The target was a YhbY family RNA-binding protein from a Myxococcales bacterium, and the sequence used may be a single domain of it. The site took in the face of a helix, the strands beside it and nearby loops, a surface that mixed small hydrophobic patches with charged side chains.

The target sequence: MAPSTKDLAGFQRRHLRKLAHSRKPIVFVGDAGVSDAVVAALDAALADHELVKVKLPGAEGKKALAAELAKRSSANLCGLVGHMAILFRPDPDESQIDLPTREN

The starting binder, an antibody Fv: VH: EVQLVESGGGLVQPGGSLRLSCAASGFTYSIKGMTWVRQAPGKGLEWVSVIINPRYIEYADSVKGRFTISRHNSKNTLFLQMNSLRAEDTAVYYCARLDPDTGDIVWGQGTTVTVSS VL: DIQMTQSPSSLSASVGDRVTITCRASQSIGNYPNWYQQKPGKAPKLLIFATSERQTGAPSRFSGSGSGTDFTLTISSLQPEDFATYYCQQFHVLPPWTFGQGTKLEIK

Predicted complex (target, then binder):
């Protein structure tokens, strides 16, 4: 039983972005960037919801912020849509969100 | 259609115990995290405890060591075991959860705990 | 712990009035604060999240603003159903969820 997904396939990331479309951001990155408090909040949000939107400040450096969020939370970055980073970390024991398997 | 329902409140003497339950229904996923908030008569809202999973459990200082939050095996029912109850624990106890599908905070109707001789 | 201090603790106003309630955090809390309305005997109802985002179903006369430590809930034109107690909250998925002491809004 893997504790987290290493890399997601493109169609899996697309699926997760679609699921996240209706979700509201519940973690917010301020001008101070990716602080320890932000990472702790993101970790708790991912543990509870598995798929989380994080609202990023301004446009500058948002790709780097999103990558840092994913790295420090051990989550997959599923996309960066506007100022929203979409992060996914499945529960290692009881995943709540099924990923598609497209093996044509 | 999502709903939280508290139960288990009642009248108890100081030093006694009660176990509160919070049952969730209508969610598309199993419920992991839940928060307990209480409100003493005529007073404001006071956060009591949260569980997200076994590694993320927190308590307000006023209840540490006396209250224990836990989760049922089905993960759609959460419990608050309240021991060594005091008069100041008298309150309406609510469970609440963020619904990630709507962004709303879903609250139950509350269950009343009265600690009195 | 972060403390949330609301002002005023109570307020009398008339239907049609513009009302402003403020909330101060003891430390900067970014843009996380929520605002709740609570009527007697009922659970709180979320009105505003993330400082200024109006929750679905909340009337448009409610608005929120602020940043850092200072936040404001405004009701642009009071209606009879708006007489209630209002709470600000430092909401974050990371506990503790700290509430202000409440502002009771009463009919004049």
């Amino acid at each position: 039983m893997a504790p987290s997904t290493k890399d997601l396939a493109g169609f899996q990331r697309r699926h997760l972005r679609k699921l996240a479309h209706s979700r509201k951001p519940i973690v917010f990155v301020g001008d101070a960037g990716v602080s320890d408090a932000v990472v702790a909040a993101l970790d708790a949000a991912l543990a509870d919801h598995e798929l989380v939107k994080v609202k990023l400040p301004g446009a500058e450096g948002k790709k780097a912020l999103a990558a840092e969020l994913a790295k420090r939370s051990s989550a997959n970055l599923c996309g960066l849509v506007g100022h929203m980073a979409i992060l996914f970390r499945p529960d290692p024991d009881e995943s709540q969100i099924d990923l598609p398997t497209r093996e044509n | 259609e999502v709903q939280l329902v508290e139960s288990g409140g009642g009248l108890v003497q100081p030093g006694g115990s009660l176990r509160l339950s919070c049952a969730a229904s209508g969610f598309t996923y199993s419920i992991k995290g839940m928060t307990w908030v209480r409100q003493a008569p005529g007073k404001g809202l006071e956060w009591v405890s949260v569980i997200i999973n076994p590694r993320y459990i927190e308590y307000a200082d006023s209840v540490k060591g006396r209250f224990t939050i836990s989760r049922h095996n089905s993960k759609n029912t959460l419990f608050l075991q309240m021991n060594s109850l005091r008069a100041e624990d008298t309150a309406v106890y609510y469970c609440a959860r963020l619904d990630p599908d709507t962004g709303d905070i879903v609250w139950g109707q509350g269950t009343t705990v009265t600690v009195s001789s | 712990d972060i403390q949330m201090t609301q002002s005023p603790s109570s307020l009398s106003a008339s239907v049609g009035d513009r009302v402003t309630i403020t909330c101060r955090a003891s430390q900067s809390i970014g843009n996380y604060p929520n605002w709740y309305q609570q009527k007697p005997g009922k659970a709180p109802k979320l009105l505003i999240f993330a400082t200024s985002e109006r929750q679905t179903g909340a009337p448009s006369r409610f608005s929120g603003s602020g940043s850092g430590t200072d936040f404001t809930l405004t009701i642009s034109s009071l209606q009879p159903e708006d007489f209630a107690t209002y709470y600000c909250q430092q909401f974050h998925v990371l506990p503790p969820w700290t509430f202000g002491q409440g502002t009771k809004l009463e009919i004049k």

Binder residues are marked HC for the heavy chain or LC for the light chain, and unmarked residues belong to the target. Numbering is sequential along each chain and follows no antibody scheme. All structures were computed, and every outcome reflects how a structure prediction model scored the variant's interface, with nothing measured. Each round was built on the best design so far, called the template, and compared with it.

Round 1 put histidine in place of HC Gly33, whose backbone hydrogen-bonded to Asp48 of the target. The edit was predicted to be very harmful, and the model could no longer place the antibody with confidence. Glycine lets a backbone come very close to a partner, so there was probably no room for a ring.

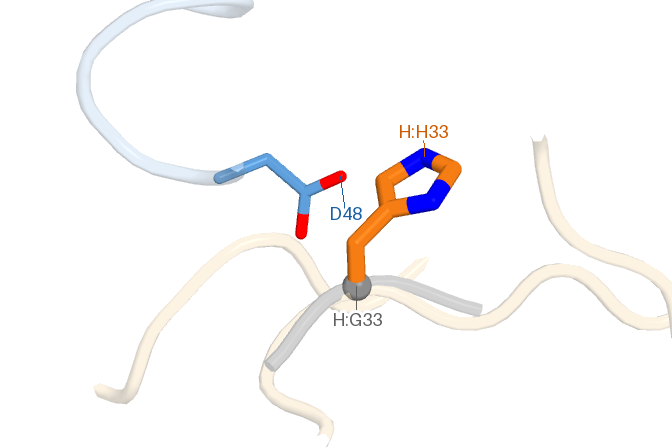
Histidine in place of HC Gly33 near Asp48, with the old side chain in gray, the new one in orange and the target in blue. In every panel, a dashed line is a polar contact in that particular model; a bond that most other predictions lack is treated as absent in the text.

Round 2 combined aspartate in place of HC Tyr29, which lay against Gln96 and Ile97, with tyrosine in place of HC Arg97, which formed a salt bridge with Asp48. By the score, the pair was far inferior. No reliable arrangement emerged. Losing either the aromatic packing or the charge pair could have been responsible.

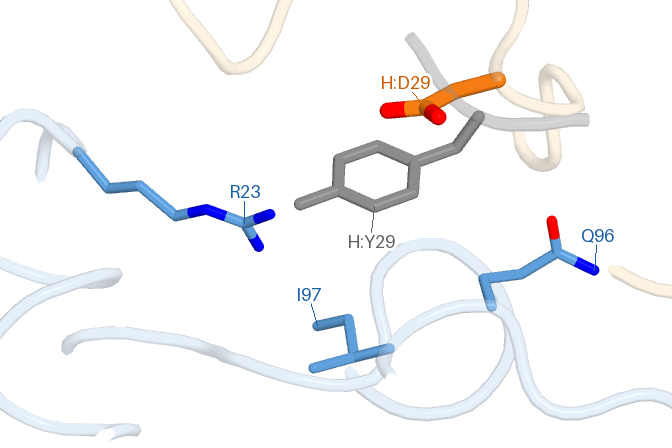
Aspartate in place of HC Tyr29, overlaid on the template's pose near Arg23, Gln96 and Ile97.

In round 3, histidine went in place of HC Lys32 and valine in place of HC Tyr56. The lysine had packed against Asp48, Asp91 and Gln96, made a salt bridge with Asp91 and hydrogen-bonded to the backbone of Glu94, while the tyrosine only grazed Ala44. The result was computed to be strongly unfavorable, and the docking became uncertain. A shorter, mostly neutral histidine would be a poor substitute for lysine in such acidic surroundings, though the valine may have contributed.

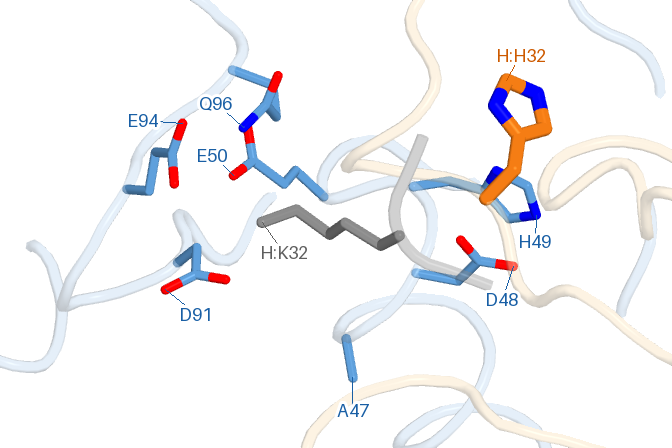
Histidine in place of HC Lys32, overlaid on the template's pose among residues including Asp48, Glu50, Asp91 and Glu94.

Round 4 tried tryptophan in place of HC Arg97, the salt-bridge partner of Asp48, as a lone edit. It was predicted to do great harm, leaving no trustworthy model of the complex. As with tyrosine earlier, a rigid, neutral ring had replaced a flexible, positive side chain, so both shape and charge were plausible causes.

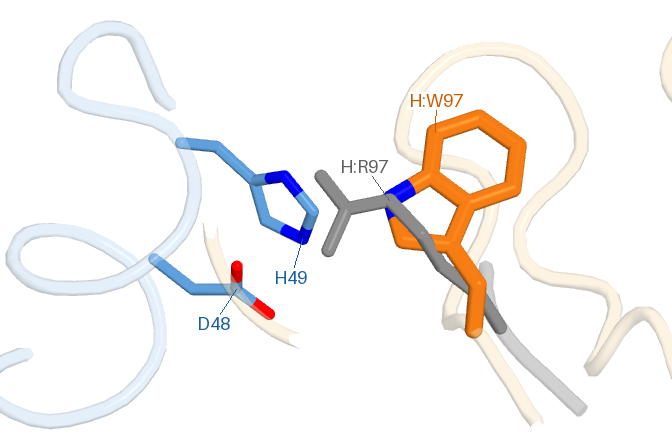
Tryptophan in place of HC Arg97, with Asp48 and His49.

Round 5 placed aspartate at HC Gly33, where the backbone bonded to Asp48. This variant scored as far inferior and had no dependable binding position. Repulsion from Asp48 may have played a part, but the histidine result suggested a shared problem, namely little space for a side chain.

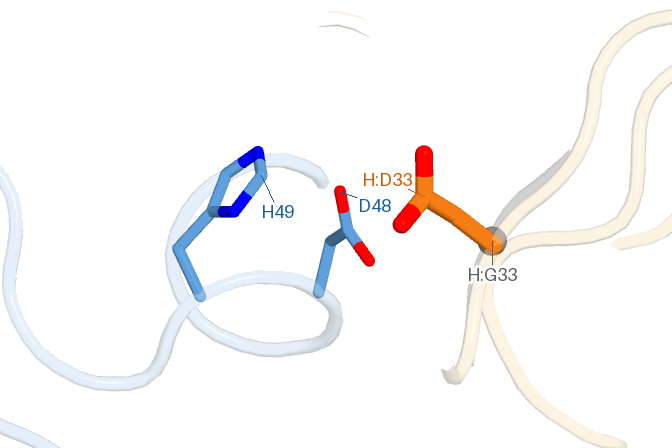
Aspartate in place of HC Gly33, with Asp48 and His49.

Round 6 put lysine in place of LC Ala50, which rested on Phe28. The computed effect was highly unfavorable, and the model did not settle on a complex. A long, charged side chain probably fitted badly where a methyl group had met an aromatic ring.

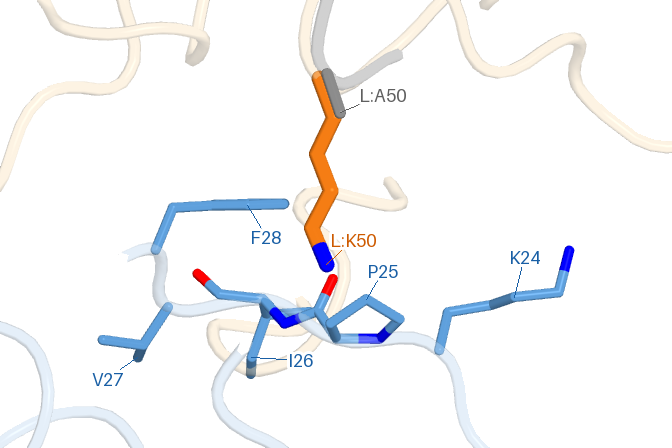
Lysine in place of LC Ala50, overlaid on the template's pose beside the stretch from Lys24 to Phe28.

Round 7 brought glycine in place of both HC Tyr56, which brushed Ala44, and HC Thr102, which brushed Lys24. Together they were predicted to be very harmful, with no convincing placement on the target. Such faint contacts did not explain the loss, though glycines may have loosened the two loops.

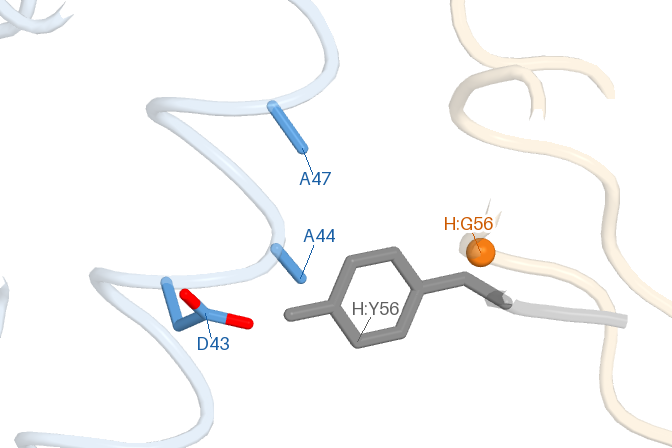
Glycine in place of HC Tyr56, with Asp43, Ala44 and Ala47.

Round 8 used aspartate in place of LC Glu53, which had no consistent contact with the target. The edit was predicted to be helpful, and this variant became the template. The aspartate formed a salt bridge with Lys55, and HC Arg97 gained a hydrogen bond to His49. Since the charge was unchanged, the likely advantage was a shorter side chain that held its carboxylate in a more useful position.

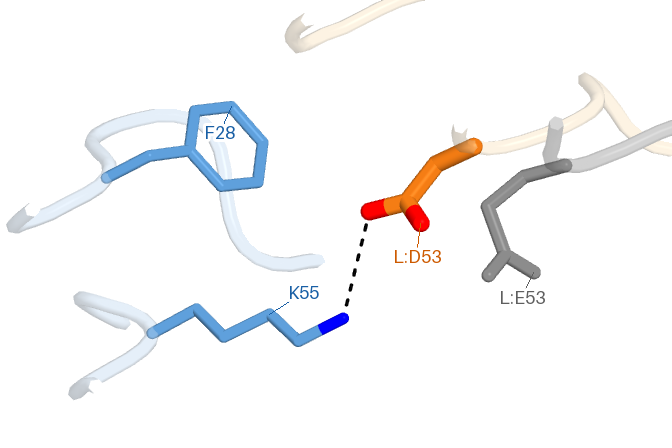
Aspartate in place of LC Glu53, with Phe28 and Lys55.

Round 9 paired histidine in place of HC Ile52, which packed against Ala44, Ala47 and Asp48, with tyrosine in place of HC Leu98, which touched Ile26. The pair was superior by the score, and both edits entered the template. HC His52 stayed against Ala44 and Asp48 and hydrogen-bonded to the latter. HC Tyr98 kept Ile26, reached His49 and hydrogen-bonded to the backbone of Lys24.

The antibody also shifted on the target. HC Asn53 came against Ala47 and bonded to its backbone, while several salt bridges disappeared, including the one between HC Arg97 and Asp48. Both new side chains could pack and hydrogen-bond at once, which plausibly suited this partly polar surface, but their contributions could not be separated.

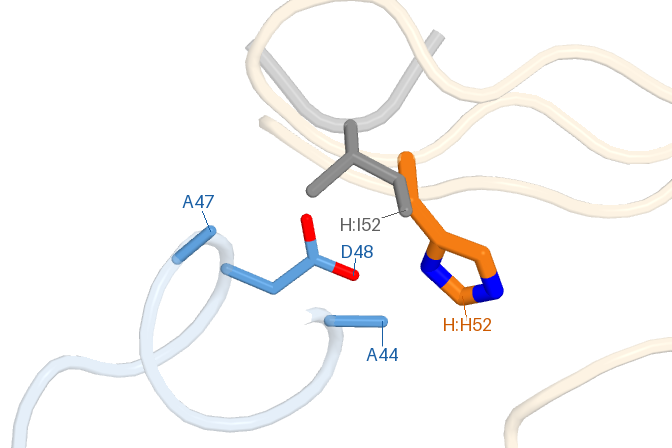
Histidine in place of HC Ile52, with Ala44, Ala47 and Asp48.

Round 10 tested phenylalanine in place of LC Tyr32, which by then lay against Phe28 and Lys55. The edit was predicted to be harmless but brought no clear gain, so the template kept its tyrosine. Phenylalanine held on to Phe28 and lost Lys55, suggesting that the ring mattered more than the hydroxyl.

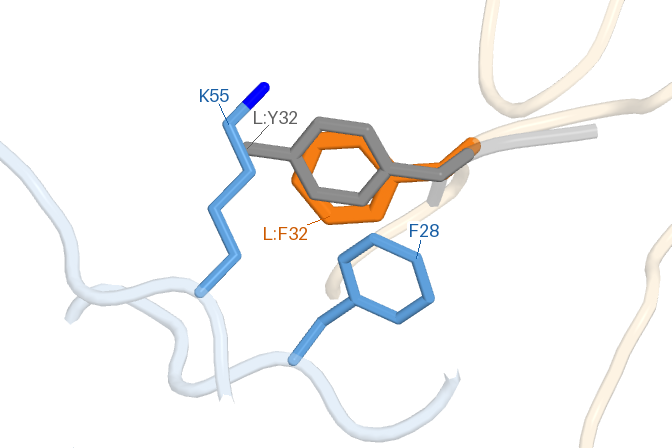
Phenylalanine in place of LC Tyr32, with Phe28 and Lys55.

In round 11, isoleucine went in place of HC Tyr98, which packed against Ile26 and His49 and bonded to the Lys24 backbone. Glutamate also went in place of HC Asp101, which just reached Ser22. The combination was computed to be unfavorable. Isoleucine preserved the packing but could not make the hydrogen bond. HC Glu101 made a backbone hydrogen bond to Ser22, and HC Asp104 gained a salt bridge with Lys24, while packing against Arg23, Pro25 and Ala44 changed or was lost. The missing tyrosine hydroxyl was a reasonable suspect, though not an isolated one.

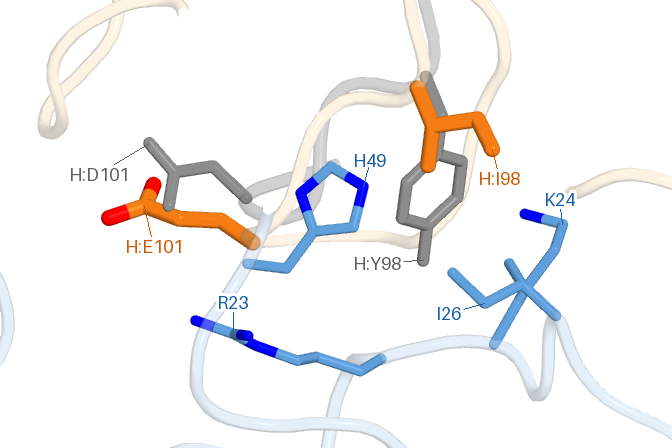
Isoleucine in place of HC Tyr98 and glutamate in place of HC Asp101, with Arg23, Lys24, Ile26 and His49.

Round 12 introduced lysine in place of HC Tyr29, which lay on Gln96 and Ile97, and valine in place of HC Pro100, which lay on Arg23 and His49. The score rated this variant inferior. The lysine touched Gln96 and bonded to its backbone but lost Ile97, while the valine kept the proline's partners. HC Asn53 also lost its contacts with Asp48 and Asp91. Poorer hydrophobic packing or a less rigid loop could each have accounted for the decline.

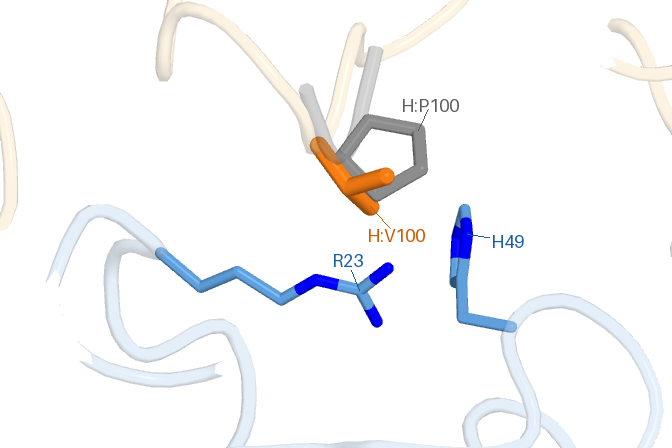
Valine in place of HC Pro100, with Arg23 and His49.

Round 13 put tryptophan in place of HC His52, which touched Ala44 and both packed against and bonded to Asp48. It also put histidine in place of HC Asp101, in marginal contact with Ser22. The predicted harm was large. Tryptophan kept the packing without the hydrogen bond, and HC His101 only skimmed Ser22 and Arg23. HC Asn53 lost Ala47, and the return of the HC Arg97 salt bridge to Asp48 did not rescue the design. The larger ring may have disturbed the fit along the helix, although removing an acid near Arg23 and Lys24 could also have hurt.

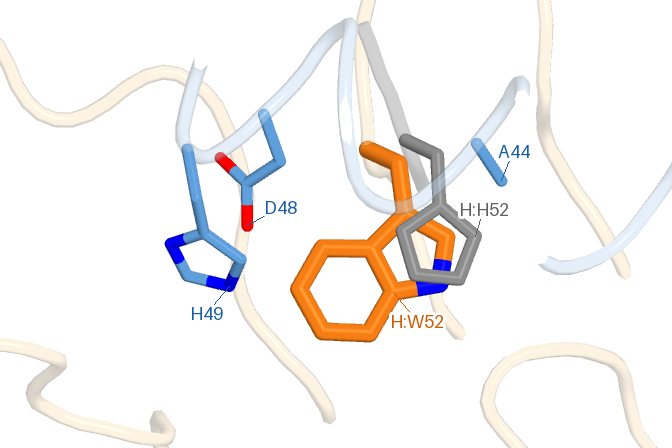
Tryptophan in place of HC His52, with Ala44, Asp48 and His49.

Round 14 combined phenylalanine in place of HC Tyr29, the neighbor of Gln96 and Ile97, with aspartate in place of HC Tyr98, which contacted Lys24, Ile26 and His49. The computation came out sharply unfavorable and gave no credible docking. Aspartate seemed the likelier cause, since it brought a short, charged group to hydrophobic Ile26, but the milder edit was never tested alone.

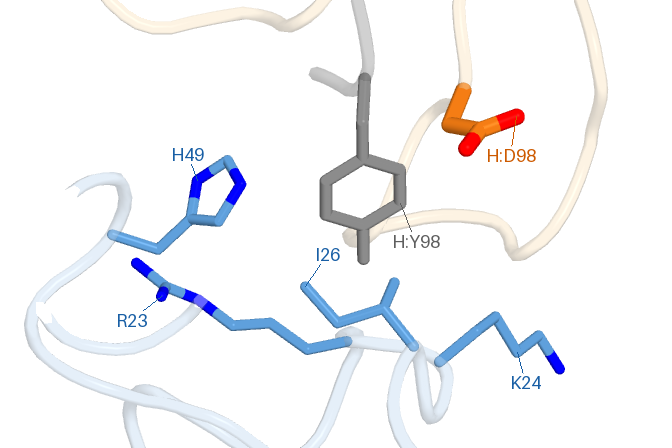
Aspartate in place of HC Tyr98, with Arg23, Lys24, Ile26 and His49.

Round 15 put isoleucine back in place of HC His52, a hydrogen-bond partner of Asp48, and histidine in place of HC Tyr98, which spanned Lys24, Ile26 and His49. This design was far inferior by the score. The antibody shifted, and isoleucine resumed its packing against Ala44, Ala47 and Asp48, while HC His98 reached only Ile26. The hydrogen bonds from both replaced side chains were gone, as was the hold of HC Asn53 on Ala47, which together probably explained the drop.

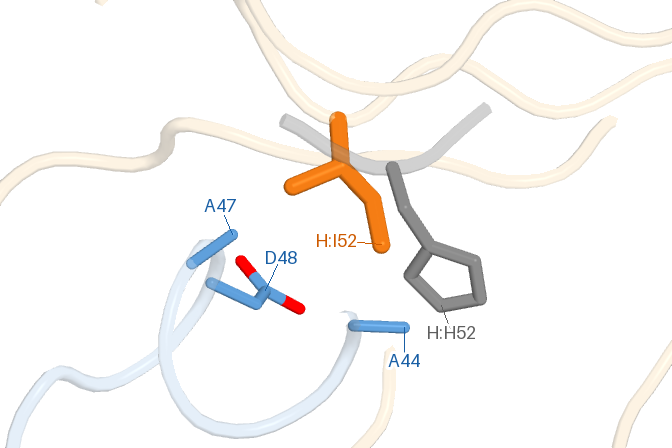
Isoleucine in place of HC His52, with Ala44, Ala47 and Asp48.

Round 16 set phenylalanine in place of LC Val93, which packed against Ile26, Ala44 and Ala45, and glycine in place of LC Pro95, which had no stable target contact. The pair was computed to be favorable and was carried forward. Phenylalanine kept the valine's partners and extended to Asp48 and His49, while the glycine stayed out of contact. HC Tyr98 now packed against Lys24, HC His52 left Ala44, and HC Lys32 moved its salt bridge from Asp91 to Glu94. The ring probably filled the space between Ile26 and the helix more fully, though the glycine may have helped the loop adjust.

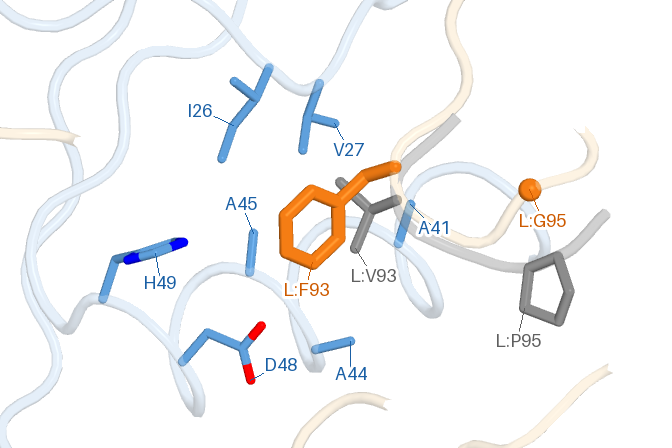
Phenylalanine in place of LC Val93 and glycine in place of LC Pro95, with residues including Ile26, Ala44, Ala45, Asp48 and His49.

That variant was the best overall, far superior to the start by the score and with a confidently predicted interface. It carried HC His52, HC Tyr98, LC Asp53, LC Phe93 and LC Gly95.

Its sequence: VH: EVQLVESGGGLVQPGGSLRLSCAASGFTYSIKGMTWVRQAPGKGLEWVSVIHNPRYIEYADSVKGRFTISRHNSKNTLFLQMNSLRAEDTAVYYCARYDPDTGDIVWGQGTTVTVSS VL: DIQMTQSPSSLSASVGDRVTITCRASQSIGNYPNWYQQKPGKAPKLLIFATSDRQTGAPSRFSGSGSGTDFTLTISSLQPEDFATYYCQQFHFLGPWTFGQGTKLEIK

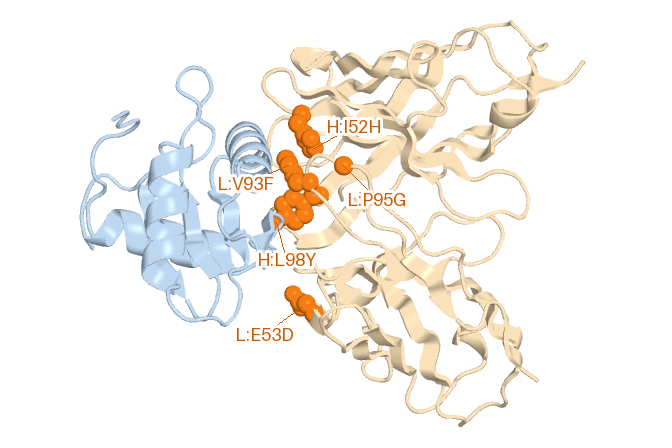
The whole final complex, with the target in pale blue, the binder in pale orange and the side chains that differ from the start as orange spheres.

Taken together, the predictions favored aromatic side chains around Ile26 and His49. LC Phe93 reached from there to the helix alanines, and HC Tyr98 added a hydrogen bond to the Lys24 backbone. LC Phe91 also covered Ile26, and LC Leu94 lay on Ala40 and Ala41. Phe28 was best served by small LC Ala50 and a ring at LC position 32, either tyrosine or phenylalanine.

Around Asp48, the favored designs offered compact polar partners in HC His52 and HC Asn53, with no side chain at HC Gly33. At the edges they matched charges, with HC Lys32 facing the acidic residues and a short acid at LC position 53 facing a lysine, first Lys55 and finally Lys24. They also retained HC Tyr29 against Gln96 and Ile97, and HC Pro100 against Arg23 and His49.

The clearest things to avoid, each predicted to be very harmful alone, were histidine or aspartate at HC Gly33, tryptophan at HC Arg97 and lysine at LC Ala50. Paired edits also argued, less directly, against replacing HC Tyr29, HC Lys32, HC His52 or HC Tyr98, and against putting glycine at both HC Tyr56 and HC Thr102.